User: The target is a PqqD family protein from Thermoplasmata.

Target sequence: MKKLNLKLKPIRQIDWIEENGLIRLKVIKFRSRLGQWLCRCFKRPNYFFINLDEIGSFIWKKCNGKNTIEEILQELEEKYGKEMMKERLIIFLQMLEKYGYIRYEE

Starting nanobody, numbered sequentially along the chain: QVQLQESGGGLVQAGGSLRLSCAASGSIESLYRVGWYRQAPGKQRELVAVIEFGKLLYADSVKGRFTISRDNAKNTVYLQMDSLRPEDTAVYYCNAQLFPFINVSYWGQGTQVTVSS

Advisor: All structures and binding changes here are computed by a model, not measured.

User: What does F53E+K55Y+I102Y do to the binder?

Advisor: Predicted affinity is lower. In CDR2, F53 lies against target M84, E87, R88 and I91, whereas E53 keeps only I91. Y55 sits closer against target M84 than K55 does, but in CDR3, Y102 loses target M95 while keeping I50. Lost hydrophobic packing may be the cost, though no swap is isolated. The start remains the working design.

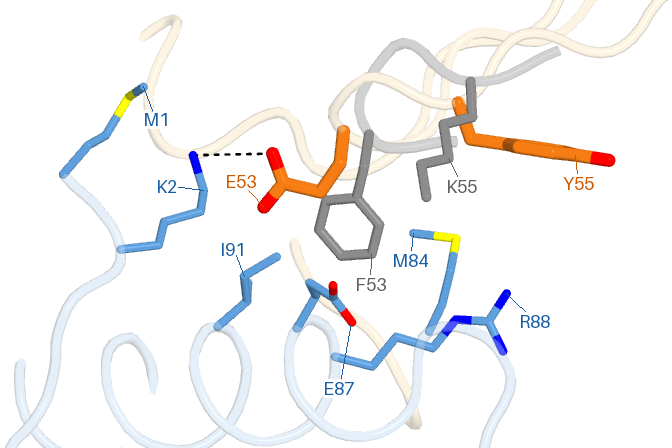
F53E and K55Y near target M84, E87, R88 and I91, with old side chains gray, new ones orange and target residues blue. In every panel, a dashed line is a polar contact in that particular model; a bond that most other predictions lack is treated as absent in the text.

User: How about K55R+F99Y+V104L?

Advisor: This step is superior by the score. R55 rests on target M84, which K55 only grazes. Binder Y99 keeps the phenylalanine's contact with target M95, and position 104 makes no lasting contact either way. Arginine's broad, flat end may cover the methionine better, but the credit is shared. All three swaps enter the working design.

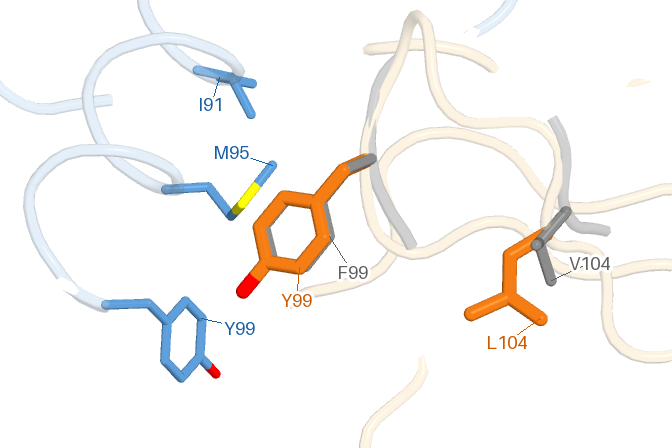
F99Y and V104L, with target I91, M95 and Y99.

User: And F53I+L56I+L57K?

Advisor: Predicted affinity is about the same, so nothing is kept. The smaller I53 retains only target I91, and positions 56 and 57 have no stable partner on the target. Binder E52 loses its salt bridge to target R88 and binder R55 leaves target M84, perhaps offset by binder P100 reaching target F92.

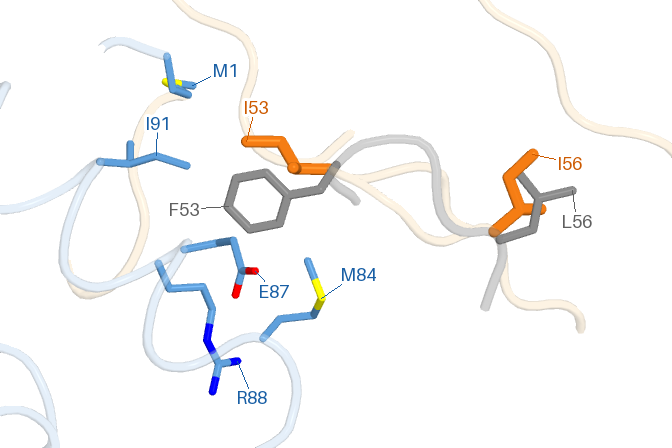
F53I and L56I, with target M84, E87, R88 and I91.

User: What about just F53I+L57K?

Advisor: Predicted affinity is higher, and this becomes the working design. Again I53 touches only target I91 and K57 finds no steady partner, so the contacts do not explain the gain. The sole difference from the previous step is that L56 stays, suggesting that isoleucine there cancels the benefit, possibly by disturbing binder E52 and R55.

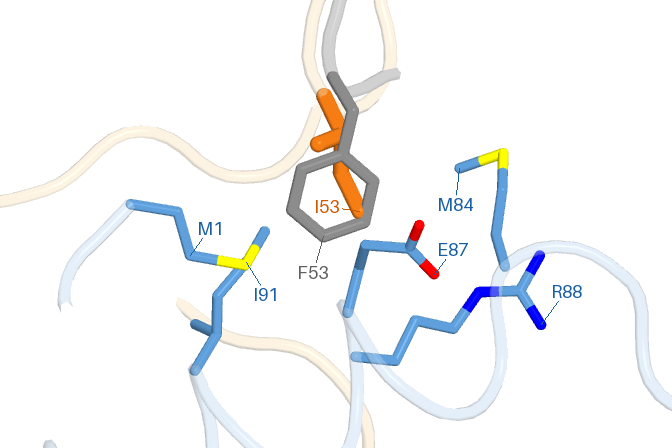
F53I beside target M84, E87, R88 and I91.

User: What happens with E29Y+P100V+I102Y?

Advisor: It is far inferior by the score and is dropped. In CDR1, E29 forms a salt bridge with target K98 and a hydrogen bond to target Y99, and Y29 makes neither. V100 adds target F92 and Y102 adds target L52, but extra contact need not mean better fit. Losing those polar links or proline's rigidity could contribute, as could tyrosine's bulk at 102.

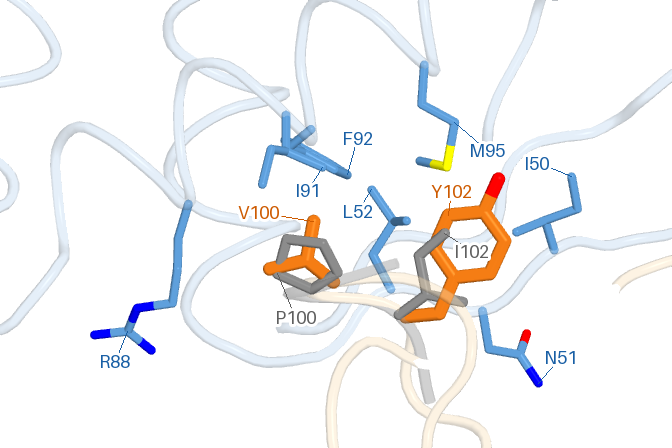
I102Y and P100V among target I50, L52, I91, F92 and M95.

User: How does I53N+I102M fare?

Advisor: Predicted affinity is much lower. Polar N53 trades target I91 for M84, while M102 keeps target I50 and M95 but loses F92. Both isoleucines stay, and their branched, nonpolar shapes probably suit these hydrophobic surfaces.

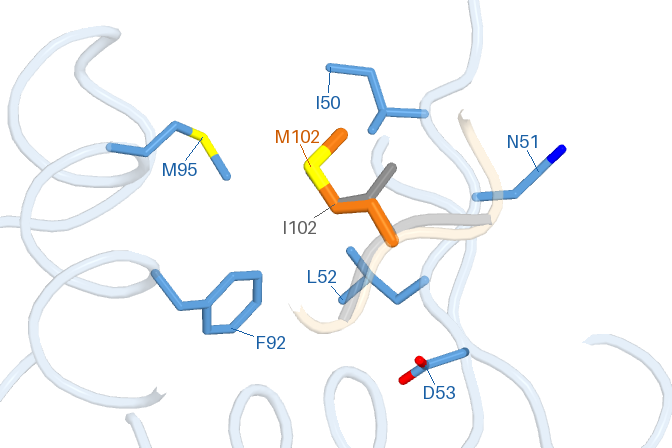
I102M near target I50, F92 and M95.

User: What does E29S+N103D+S105Q give?

Advisor: It is about level by the score and is not adopted. S29 gives up the links to target K98 and Y99, which suggests that their loss alone does not explain the large drop in the E29Y step. D103 stops touching target D53 but preserves the backbone hydrogen bond with target N51. Position 105 remains without a steady partner.

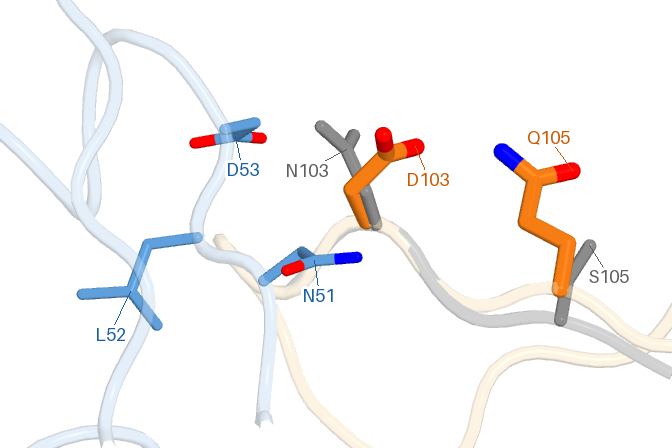
N103D and S105Q, with target N51, L52 and D53.

User: And R55H+L98K+N103D?

Advisor: Predicted affinity is higher, so all three swaps join the working design. H55 lies on target M84 as the arginine does, and binder position 98 has no lasting contact before or after. D103 again holds the backbone of target N51 and lets go of D53. These contacts offer no clear reason for the gain.

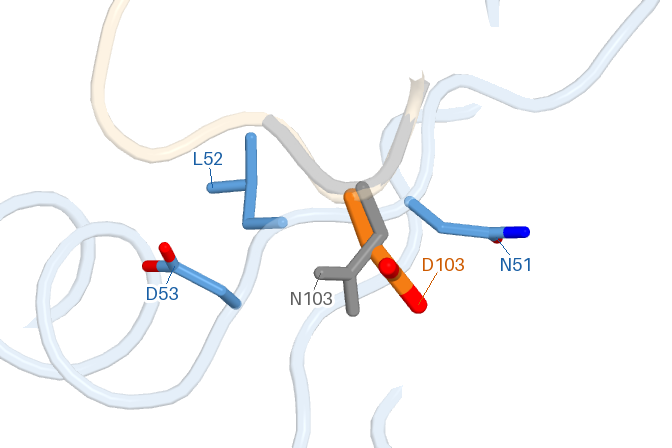
N103D alongside target N51, L52 and D53.

User: What comes of I53M+Y99F+F101Y?

Advisor: The result is inferior by the score and is set aside. M53 adds target R88, and F99 still meets target M95. Binder F101 fills a pocket lined by target I55, G56, I59, M85, R88 and F92, with its backbone hydrogen-bonded to that of target D53. Y101 keeps the bond but exchanges packing on M85 for D53. Its hydroxyl may suit this largely nonpolar pocket poorly.

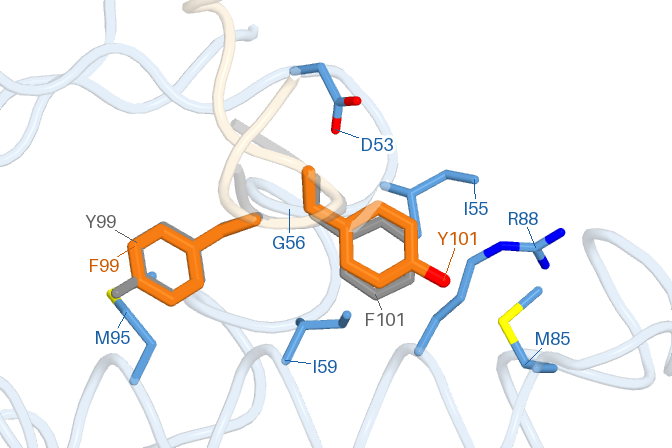
F101Y and Y99F, with target D53, I55, I59, M85 and M95.

User: What about P100R+I102F+D103R?

Advisor: Predicted affinity is far lower, and the model cannot place the binder reliably, so the new contacts are unknown. In the working design, which stands, P100 nestles against target R88, I91 and F92, I102 against I50 and M95, and D103 against N51. Larger side chains may crowd this stretch, and R100 could repel target R88.

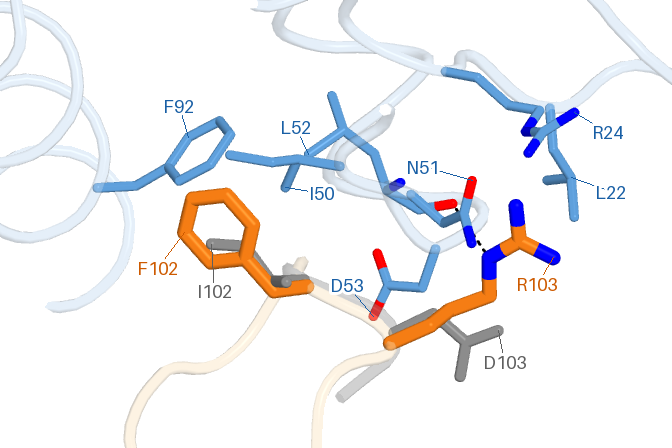
I102F and D103R, with target I50, N51, D53 and F92.

User: How does L56P+K57F compare?

Advisor: Predicted affinity is essentially unchanged, and neither swap is kept. By now binder K57 forms a salt bridge with target E83. F57 instead leans on target M84, which binder H55 no longer touches, so gains and losses may balance. Position 56 still has no stable contact.

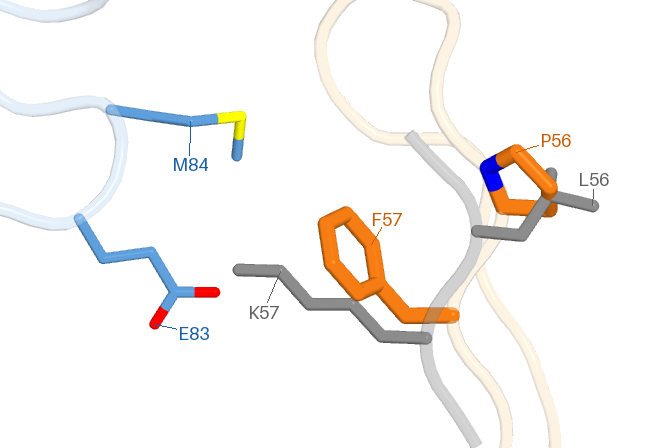
K57F and L56P near target E83 and M84.

User: And Y99I+F101Y?

Advisor: By the score, this is inferior to the working design. I99 reaches target F92 as well as M95, but binder I102 loses M95. Y101 again gives up target M85 for D53. The repeat strengthens the suspicion about the hydroxyl, although both F101Y steps also remove binder Y99.

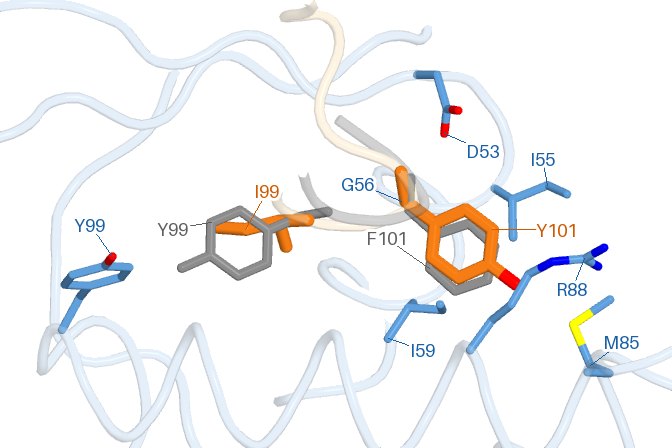
F101Y and Y99I, with target D53, I55, I59 and M85.

User: What does Y99N+F101H do?

Advisor: It gives lower predicted affinity and is not kept. N99 still touches target M95. H101 retains the backbone bond and adds hydrogen bonds to target D53 and R88, but loses I59 and M85. Polar bonds seem a poor substitute for filling the hydrophobic pocket, though N99 may share the cost.

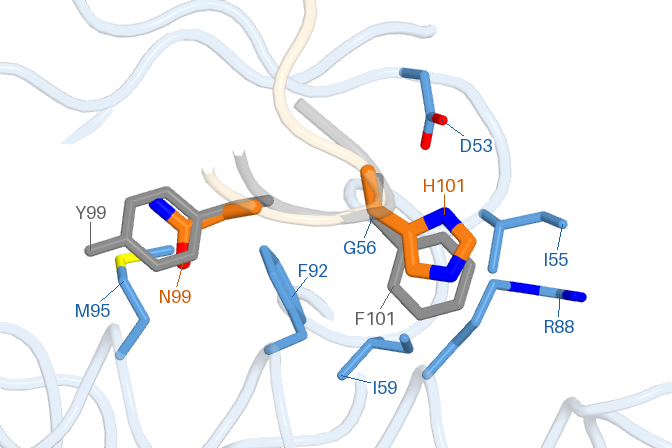
F101H and Y99N among target D53, I59, R88 and M95.

User: How about H55R+P100V+I102V?

Advisor: The working design remains superior by the score. R55 adds a salt bridge to target E87, and binder Y32 and E52 gain polar links to target R88. V100 keeps proline's partners, while the shorter V102 holds target I50 but loses M95. Reduced reach at 102 or a looser loop may outweigh the new bonds.

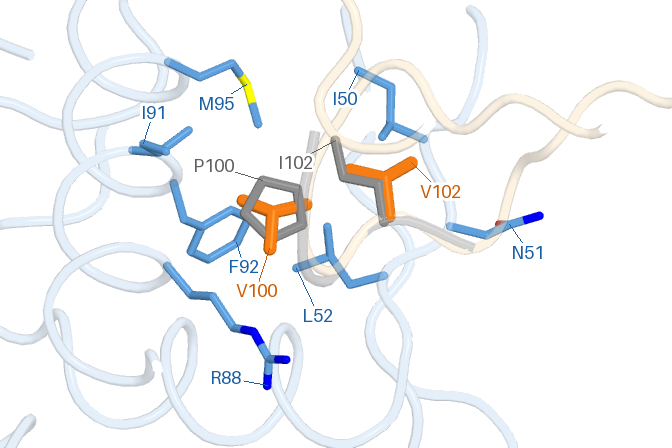
I102V and P100V near target I50, I91, F92 and M95.

User: What happens with R33N+K57F+Y99G?

Advisor: Predicted affinity is much lower, so these swaps are dropped. G99 only brushes target M95, F57 again trades target E83 for M84, and binder Y32 shifts from target R88 to I91. Since K57F is tolerated alongside L56P, losing the ring at 99 is a likelier cause. Position 33 has no steady target contact either way but could matter indirectly.

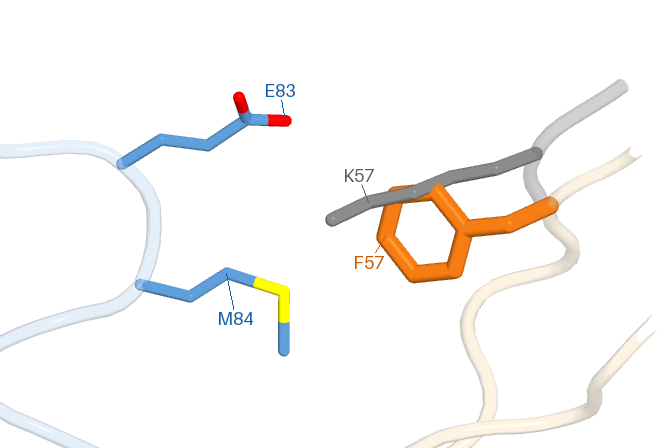
K57F beside target E83 and M84.

User: And E52W+Y99V?

Advisor: This pair is inferior by the score and is left out. W52 extends beyond the glutamate's contact with target M84 to E83 and R88. V99 adds target F92, but binder I102 loses target M95, as it does with I99. A branched residue at 99 may unsettle the loop's packing, or tryptophan may be too bulky at 52.

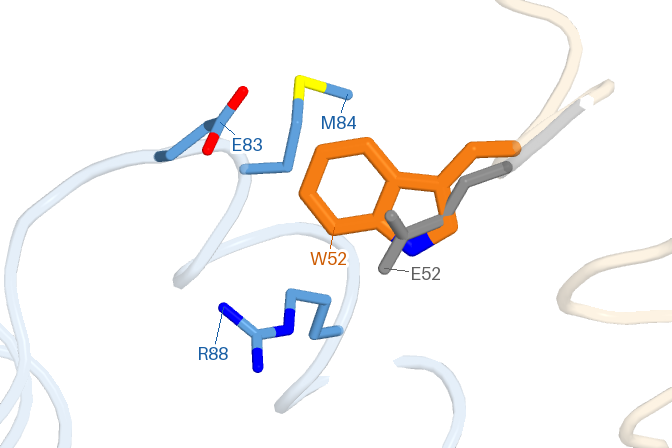
E52W near target E83, M84 and R88.

User: What does Y99V+P100G+F101K give?

Advisor: Predicted affinity is far lower, and no trustworthy bound arrangement emerges. The swaps remove the ring on target M95, the proline against target I91 and the phenylalanine in the pocket. Burying lysine's charge is probably costly, and glycine may loosen the loop, but their effects cannot be separated.

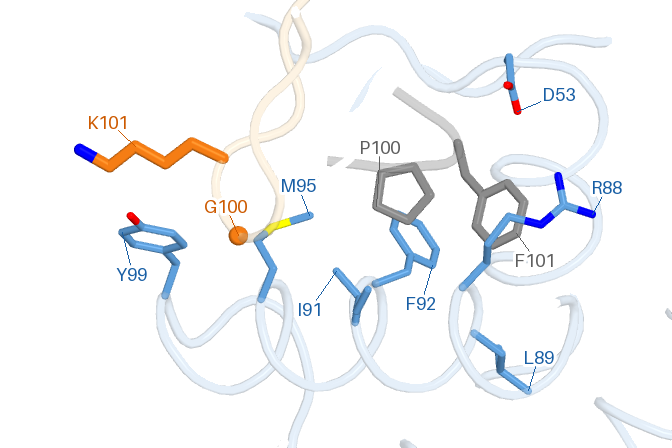
F101K and P100G laid onto the working design's pose, with target D53, R88, I91, F92 and M95.

User: Which design is best overall?

Advisor: The working design carrying F53I+K55H+L57K+L98K+F99Y+N103D+V104L. Its predicted affinity is far higher than the start's, and its interface is modelled with confidence.

Final sequence: QVQLQESGGGLVQAGGSLRLSCAASGSIESLYRVGWYRQAPGKQRELVAVIEIGHLKYADSVKGRFTISRDNAKNTVYLQMDSLRPEDTAVYYCNAQKYPFIDLSYWGQGTQVTVSS

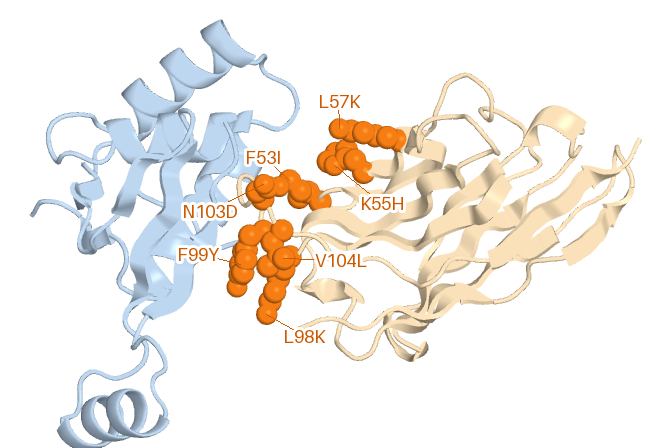
The whole final complex, with the target pale blue, the binder pale orange and side chains that differ from the start as orange spheres.

User: What does this target want from a binder?

Advisor: The predictions favor a hydrophobic CDR3 tip: tyrosine at 99 on target M95, proline at 100 against target R88, I91 and F92, phenylalanine at 101 reaching target I59 and M85, and isoleucine at 102 on target I50 and M95. Backbone hydrogen bonds from binder 101 and 103 to target D53 and N51 secure the loop, with either asparagine or aspartate at 103.

Around this core, they favor binder Y32 on target R88, nonpolar I53 on target I91, E52 and H55 against target M84, and a replaceable K57 near target E83. Because the swaps come in groups, these individual preferences are inferences. The predictions argue against polar or charged groups at 101, replacing P100, reshaping I102 or removing the ring at 99, even where new contacts appear in exchange.